One arginine gave this site its character. It stood on a helix of the target, ringed by leucines and a valine but close to a glutamate, so a binder had to offer grease and charge within a few ångströms of each other. The target was an RNA-binding protein from the marine bacterium Aureitalea marina, and the binder was a 90-residue helical miniprotein. Every structure and every outcome described here was computed by a structure prediction model, and none was measured in the laboratory.

Target sequence: MAKRKRSEQSMGDALNEILGKGPLSRGLDKVRVAEAWNAVMGPAIEKYTDRIYLENQTLYVSLSSSVLREELSYGREKIVRLLNEQLEKELVKELVLR

Starting binder sequence: SASEELRERLKAFKADLKASAERFAGENPRKAKAFAALEKLVSELEKLFRLDPEELAEYQDALDKLEQVYDHIADGDNERLIDQVIKAAQ

The predicted pose of the binder on its target:
């Protein structure tokens, strides 16, 4: 009983280290946020997205269309909310459009 | 090279996870869902490794751990781990 419970706990701890605490966790968050951007914004906006990266809870998105950049700037707070809803956690606090 | 070996190891594990998800789809849908979730996690690690390959030992350690998680789920005796894996890939 004790050995089996420790093994189950150890596997749960291993998952948490990979996803939330370990050295790769921030990198995985960046991959997941980029995927969330594409899912939330759709293929039309994905087409104009040149670069996307997350740093210190600020999501930086480079757009190849200045018109799109301006249009999206009016909805930055809504986009942040939709991204965090898609991710089911608060990874993004601010959106910077470049 | 060690980087090429890791890429092959990731690819092979993804294939095993896909096969296991398919094998259990009719017999144990929850276990199949867990294998699909692990495949998604391995795919995310593969994408990250392509973007940032520098810390090879960290990827090897993560993959070792995910393989151990796979083995425990394959034995069919850990419903809580299955639930954790499914949630982790959302």
């Amino acid at each position: 009983m004790a050995k089996r419970k420790r093994s189950e706990q150890s596997m749960g701890d291993a998952l948490n280290e990979i996803l939330g605490k370990g050295p790769l966790s921030r990198g995985l968050d960046k991959v997941r946020v980029a995927e969330a951007w594409n899912a939330v914004m759709g293929p039309a906006i994905e087409k104009y997205t040149d670069r996307i990266y997350l740093e210190n809870q600020t999501l930086y998105v480079s757009l190849s269309s200045s018109v799109l950049r301006e249009e999206l700037s009016y909805g930055r707070e809504k986009i942040v909310r939709l991204l965090n809803e898609q991710l089911e956690k608060e990874l993004v606090k601010e959106l910077v459009l470049r | 090279s060690a980087s090429e070996e890791l890429r092959e190891r990731l690819k092979a594990f993804k294939a095993d996870l896909k096969a296991s998800a398919e094998r259990f789809a009719g017999e144990n849908p929850r276990k199949a869902k867990a294998f699909a979730a692990l495949e998604k996690l391995v795919s995310e690690l593969e994408k990250l490794f392509r973007l940032d390959p520098e810390e090879l030992a960290e990827y090897q350690d993560a993959l070792d751990k995910l393989e151990q998680v796979y083995d425990h789920i394959a034995d069919g005796d850990n419903e809580r781990l299955i639930d954790q894996v499914i949630k982790a890939a959302q």

The arginine was the target's Arg32. In the starting design, Glu44 on the binder's helix 2 formed a salt bridge with it, although the target's Glu35 placed a like charge nearby. One turn along, the binder's Lys47 paired with Glu35. Between these charges, Leu45 and Leu48 of the binder lay against the target's Leu24, Gly27, Leu28 and Val31. The binder's helix 3 covered a second patch, running from Pro23 and Leu24 past Ile18 and Ala14 to Met11, where His72 sat near Ser7. Helix 4 completed the contact at Met11 and Leu15, and its Ala88 made a backbone hydrogen bond to Arg32.

The first candidate carried D52E, in the loop after helix 2. Computed for D52E: tighter binding to the target, by a plain margin, so the substitution was kept. Asp52 had made no steady contact with the target, whereas Glu52 formed a salt bridge with the target's Lys30. Both side chains are acidic, but glutamate is one carbon longer, and that extra reach probably let the charge find its partner.

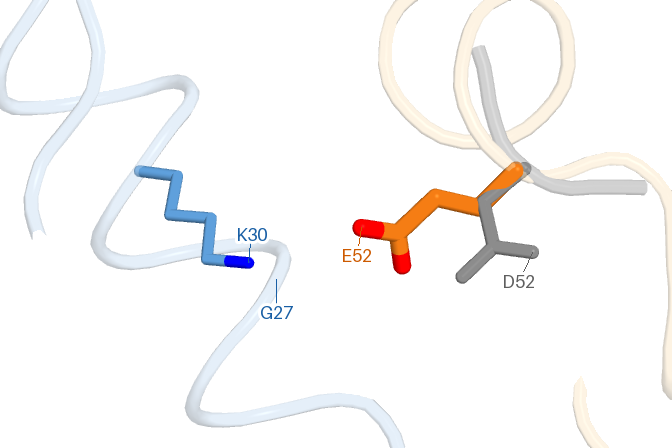
Close-up of D52E, with the old side chain in gray, the new one in orange and the target's Gly27 and Lys30 in blue. Each close-up shows one of several predicted models, with close polar atoms joined by dashes; the text counts only contacts that most of the models share.

A candidate with H72Y followed, changing helix 3 where it faced Met11. It seemed that the H72Y variant would bind the target far less strongly than the incumbent, and it was set aside. His72 had rested against the target's Met11. For Tyr72 the model gave no pose that could be trusted, so the contacts could not explain the predicted loss.

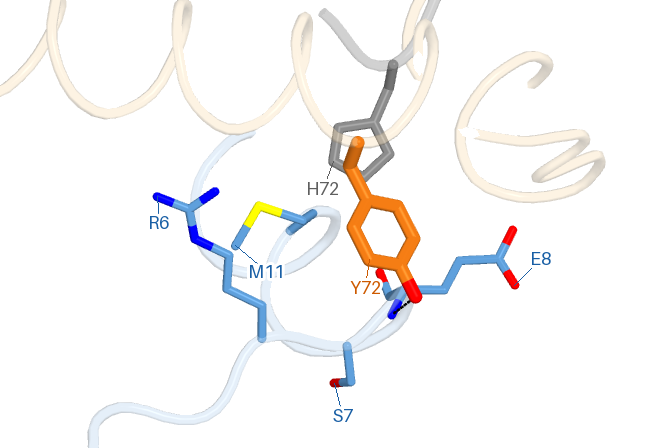
Close-up of H72Y beside the target's Arg6, Ser7, Glu8 and Met11.

Y59F, also on helix 3, removed a single hydroxyl group. Judged against the incumbent, the Y59F variant's predicted hold on the target was looser, and the substitution was dropped. Tyr59 had lain against the target's Leu24, and Phe59 did the same. The one recorded loss was distant, the backbone hydrogen bond from the binder's Ala88 to Arg32. The missing hydroxyl may have mattered, but no contact of its own was seen to vanish, so the cause stayed uncertain.

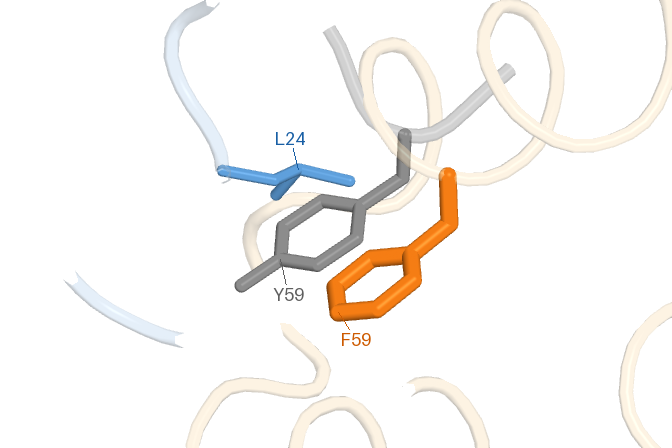
Close-up of Y59F against the target's Leu24.

The next candidate paired H72Y with A88L, the latter on helix 4. Incorporating H72Y and A88L was predicted not to alter affinity appreciably, and the incumbent stood. This time Tyr72 was placed clearly. Its side chain hydrogen-bonded to the backbone of the target's Arg4 and lay against Ser7, Glu8 and Met11. Leu88 reached Leu15 and Leu19, but the backbone hydrogen bond from position 88 to Arg32 was gone. The new nonpolar contact may have been offset by that lost bond, though the pair was not separated.

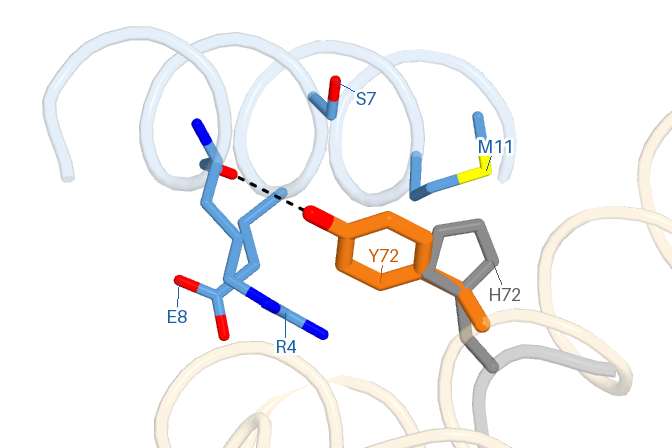
Close-up of H72Y, from the candidate that also carried A88L, with the target's Arg4, Ser7, Glu8 and Met11.

Three substitutions came together in the next candidate: E55M in the loop after helix 2, H72Y on helix 3 and R80S on helix 4. Computed for E55M, H72Y and R80S: tighter binding to the target, and all three were carried forward. Glu55 had made no steady contact, while Met55 settled against the target's Pro23 and Leu24. Tyr72 again bonded to the backbone of Arg4 and touched Arg4, Ser7, Glu8 and Met11. Position 80 lay at the margin near Glu8 before and after. A nonpolar side chain suits Pro23 and Leu24, which may have helped, but the gain belonged to the set and could not be assigned to one member.

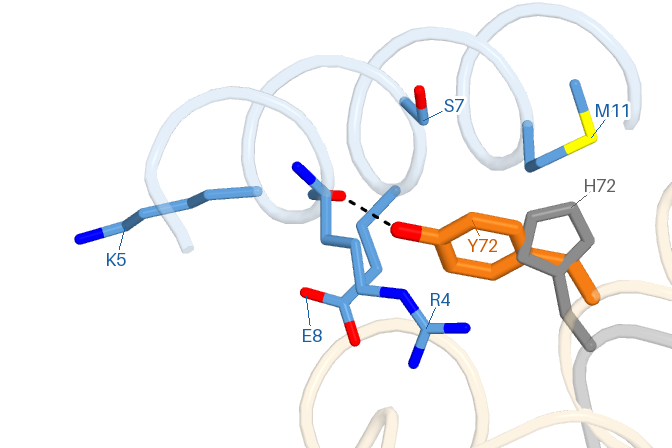
Close-up of H72Y, from the candidate with E55M and R80S, among the target's Arg4, Lys5, Ser7, Glu8 and Met11.

A candidate with L48H and N78R altered the middle of helix 2 and the loop before helix 4. It seemed that the L48H, N78R variant would bind the target far less strongly than the incumbent, which was retained. Leu48 had filled the space among the target's Leu24, Gly27, Leu28 and Val31, and Asn78 had rested on Glu8. Neither new side chain was placed reliably. Histidine is more polar than leucine and probably fits poorly among such nonpolar neighbors, but the two changes were not tested apart.

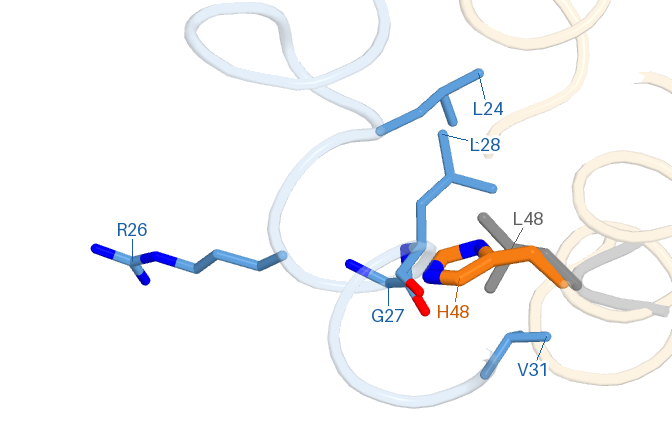
Close-up of L48H laid onto the earlier design's pose, with the target's Leu24, Arg26, Gly27, Leu28 and Val31.

E44Q, K65G and N78S touched helix 2, helix 3 and the loop before helix 4. Judged against the incumbent, this variant's predicted hold on the target was neither firmer nor looser, and none of the three was adopted. Glu44 had bridged to Arg32 with Glu35 uncomfortably near. Gln44 gave up the salt bridge, kept its contact with Val31 and Arg32, and gained a hydrogen bond to Glu35. Gly65 lost most of what Lys65 had laid on Ala14 and Ile18, Ser78 had little contact with Glu8, and Met55 came away from Leu24. Removing the charge at 44 perhaps cost an attraction and relieved a repulsion at once, which would fit a level result.

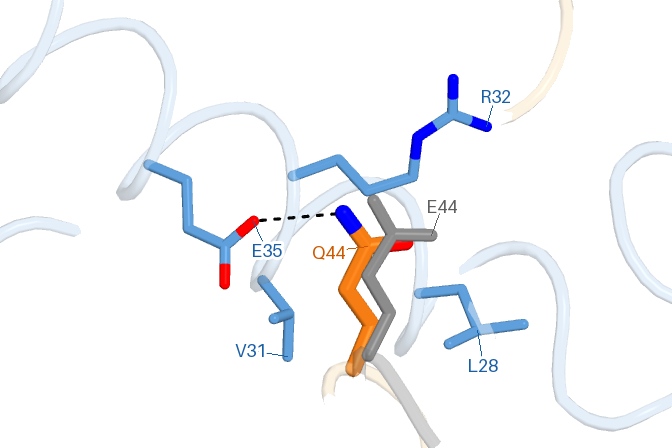
Close-up of E44Q near the target's Leu28, Val31, Arg32 and Glu35.

Four substitutions made up the next candidate: A62I on helix 3, N78K in the loop, and V85I and A89E on helix 4. Incorporating them was predicted to reduce affinity by a large margin, and the incumbent remained. Before the change, Ala62 had touched the target's Ile18, Asn78 had touched Glu8, Val85 had touched Leu15, and Ala89 had lain at the edge of Arg32. None of the four replacements received a dependable position, so the contacts offered no explanation and no single change could be blamed.

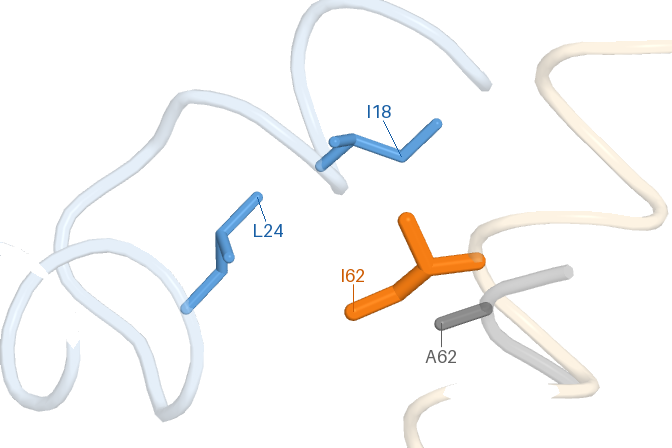
Close-up of A62I with the target's Ile18 and Leu24.

E58I changed one residue on helix 3. Computed for E58I: weaker binding to the target, and the substitution was not kept. Glu58 had lain across both Pro23 and Leu24, but Ile58 met only Leu24. Met55 lost its hold on both residues, and Leu48 left Leu24. There were gains, as Leu45 reached Leu24, Glu52 bridged to Lys30 and Tyr72 bonded to the backbone of Glu8. The lost cover over Pro23 probably outweighed them, so being nonpolar was evidently not enough at this position.

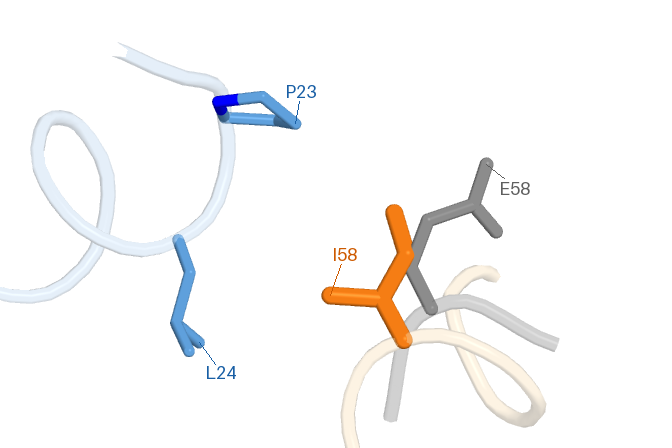
Close-up of E58I against the target's Pro23 and Leu24.

The next candidate combined K47M and L48E on helix 2, E58A on helix 3 and Q84E on helix 4. It seemed that this variant would bind the target less strongly than the incumbent, which stayed in place. The whole binder had shifted to a different pose. Met47 touched nothing steadily, where Lys47 had paired with Glu35. Glu48 left the nonpolar pocket and hydrogen-bonded to the backbone of Asp13, Ala14 and Leu15. Ala58 moved to Leu15, and Glu84 to Pro23. An acidic side chain is a poor match for the leucines that Leu48 had covered, which may have favored the shift, but four changes were in play.

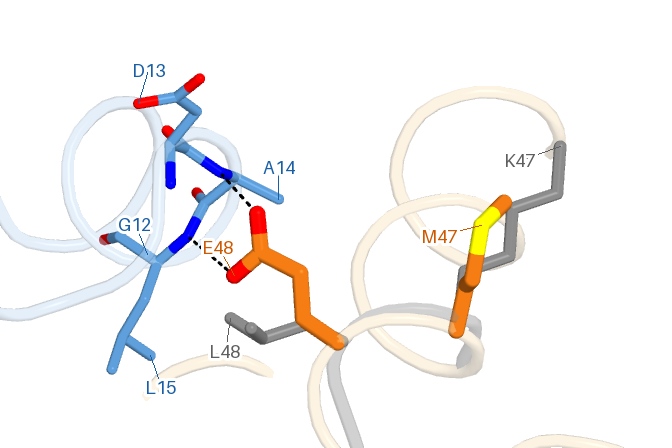
Close-up of K47M and L48E, the old binder laid onto the new pose, with the target's Gly12, Asp13, Ala14 and Leu15.

R50E at the end of helix 2 was joined by E58L, D61K and K65L on helix 3. Judged against the incumbent, the predicted hold of this variant on the target was firmer, and all four substitutions were adopted. Leu58 covered both Pro23 and Leu24, as Glu58 had. Lys61 gained contact with Ile18, Leu65 sat on Ala14 and Leu15, and position 50 stayed clear of the target. Leu45 and Leu48 surrendered some contact with Leu24 and Leu28, while Lys40 came near the like-charged Arg32. Nonpolar side chains at 58 and 65 suited their nonpolar neighbors, a likely but unisolated source of the gain.

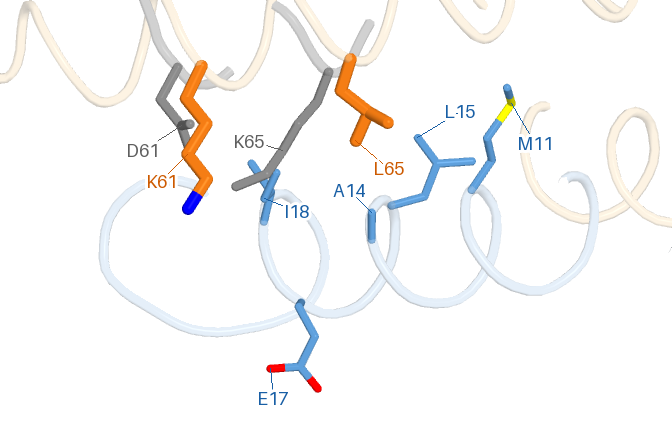
Close-up of D61K and K65L beside the target's Met11, Ala14, Leu15, Glu17 and Ile18.

L48H then appeared with Y72K. Incorporating L48H and Y72K was predicted to reduce affinity by a large margin, and neither was kept. Leu48 had touched Gly27 and Val31, but His48 touched only Gly27. Tyr72 had spanned Arg4, Ser7 and Met11, but Lys72 kept only Met11. Lysine also brought a positive charge toward a patch containing Arg4, which probably did not help, though the two losses could not be weighed separately.

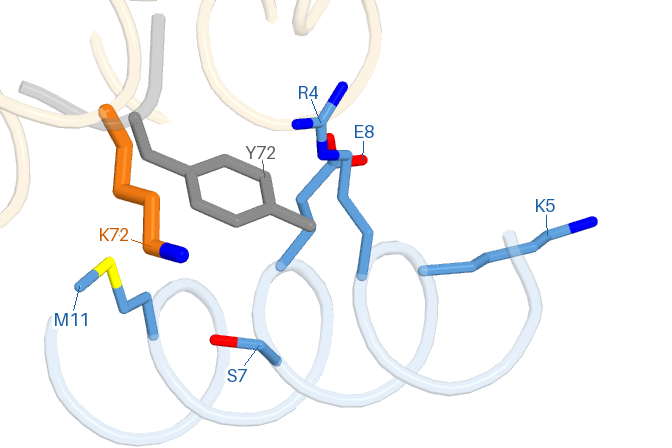
Close-up of Y72K with the target's Arg4, Lys5, Ser7, Glu8 and Met11.

L41M and L45F on helix 2 were combined with L65M on helix 3. Computed for L41M, L45F and L65M: far weaker binding to the target, and the incumbent was unchanged. Met41 held Leu19 as before, and Phe45 reached Leu19, Leu24 and Leu28, more than Leu45 had. Met65 kept Ala14 but lost Leu15, while Tyr72 gained contact with Arg6. Contacts were added as well as lost, so they did not account for so large a predicted drop.

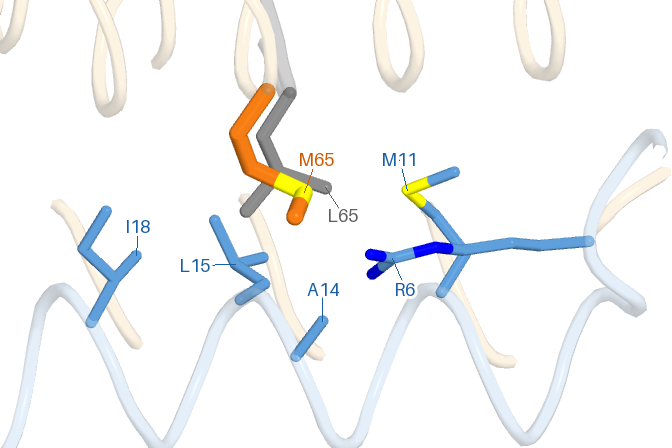
Close-up of L65M near the target's Arg6, Met11, Ala14, Leu15 and Ile18.

L66D and Y72V both fell on helix 3. It seemed that the L66D, Y72V variant would bind the target less strongly than the incumbent, and both were rejected. Leu66 had lain at the fringe of Leu15 and Leu19, and Asp66 made no steady contact. Val72 touched Ser7, Glu8 and Met11 but no longer Arg4. Contacts shifted elsewhere too, with Lys47 gaining Glu35 and Lys61 losing Ile18. A charged aspartate beside two leucines was probably unfavorable, but the effect of Y72V was not separated from it.

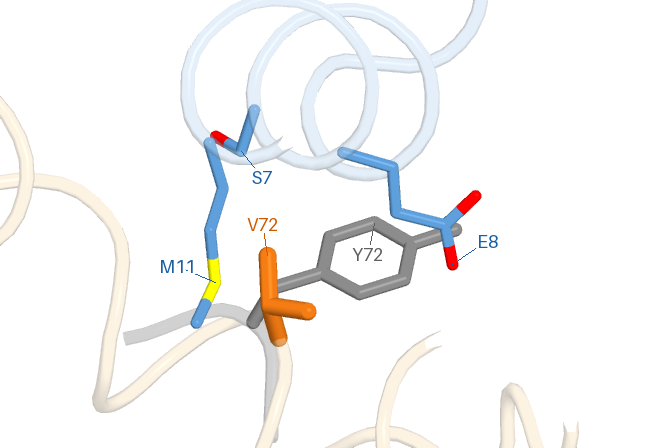
Close-up of Y72V, the old binder laid onto the new pose, with the target's Ser7, Glu8 and Met11.

L10M lay on helix 1, away from the interface. Judged against the incumbent, the L10M variant's predicted hold on the target was neither firmer nor looser, and the substitution was not adopted. Neither Leu10 nor Met10 contacted the target. One nonpolar side chain had replaced another at a distance, which probably explains the small effect.

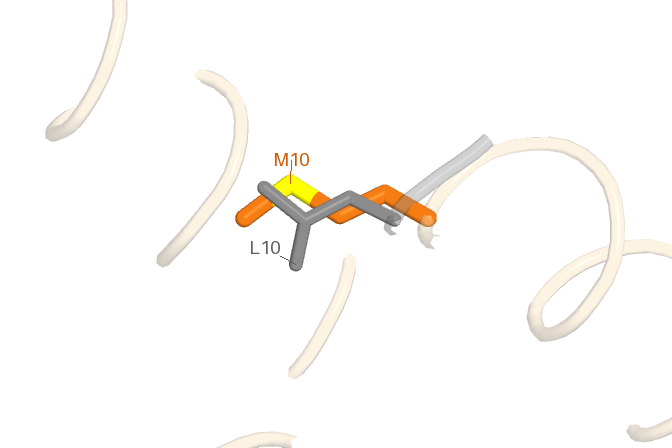
Close-up of L10M, with no target residue close enough to be drawn.

N78A in the loop was paired with A88L on helix 4. Incorporating N78A and A88L was predicted to boost affinity, and the pair was carried forward. Ala78 lay lightly near Glu8, much as Asn78 had. Leu88 gained contact with Leu15 while position 88 kept its backbone hydrogen bond to Arg32, the bond that had been missing when A88L was paired with H72Y. Leu45 regained Leu28, Leu66 met Leu19, and Gly76 made a backbone hydrogen bond to Arg4, whereas Leu41 lost Leu19 and Tyr72 lost Ser7. Added nonpolar contact without the loss of that bond is a plausible reason, though N78A was not tested alone.

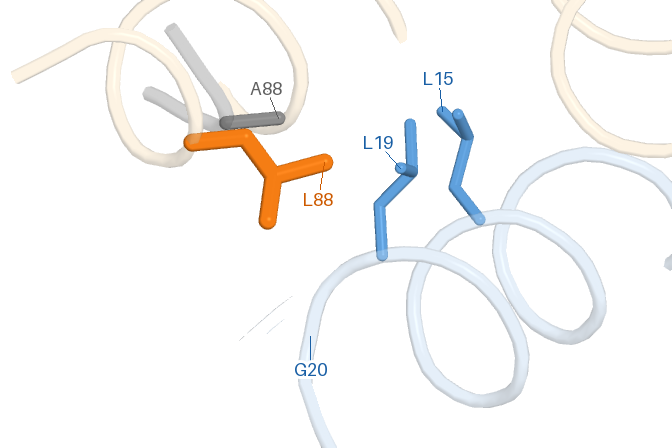
Close-up of A88L with the target's Leu15, Leu19 and Gly20.

This last candidate was the best of the series, and it was predicted to bind far more strongly than the starting design.

Final binder sequence: SASEELRERLKAFKADLKASAERFAGENPRKAKAFAALEKLVSELEKLFELEPEMLALYQKALDLLEQVYDYIADGDAESLIDQVIKLAQ

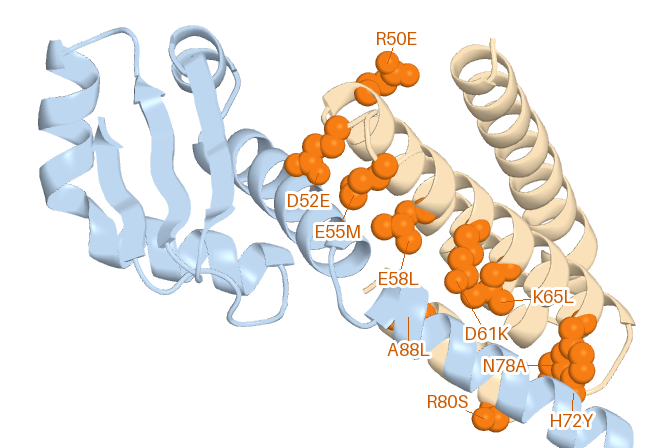
The whole final complex, target in pale blue and binder in pale orange, with the side chains that differ from the start shown as orange spheres.

Taken together, the predictions favored a binder that set nonpolar side chains against the target's leucines and placed charges only where partners waited. On helix 2, leucine at 45 and 48 served the surface around Leu19, Gly27, Leu28 and Val31. Histidine or glutamate at 48 appeared only in weaker candidates, always with other changes. Glu44 and Lys47 answered Arg32 and Glu35, although glutamine at 44 was tolerated in one combination. Glutamate at 52, tested alone, gave the clearest lesson about charge, since it was long enough to reach Lys30.

On helix 3, position 58 needed to cover both Pro23 and Leu24. Leucine did so in a stronger candidate, isoleucine alone did not, and alanine also fell short in a mixed set. Tyrosine was preferred to phenylalanine at 59, for reasons the contacts left open. Leucine at 65 suited Ala14, Leu15 and Ile18, and aspartate at 66 was best avoided beside Leu15 and Leu19. Tyrosine at 72 could join Arg4 to Met11, but its value depended on its companions, because alone it was predicted to be harmful. Lysine and valine there fared worse, again in company.

Near the end of the chain, a small neutral residue at 78 was accepted, while arginine and lysine occurred only in much weaker combinations. Leucine at 88 looked most useful when the backbone bond to Arg32 survived. For this target, then, the predictions favored greasy cover over the leucines, well-matched charges at the rim, and caution with any polar or charged side chain turned toward the nonpolar center.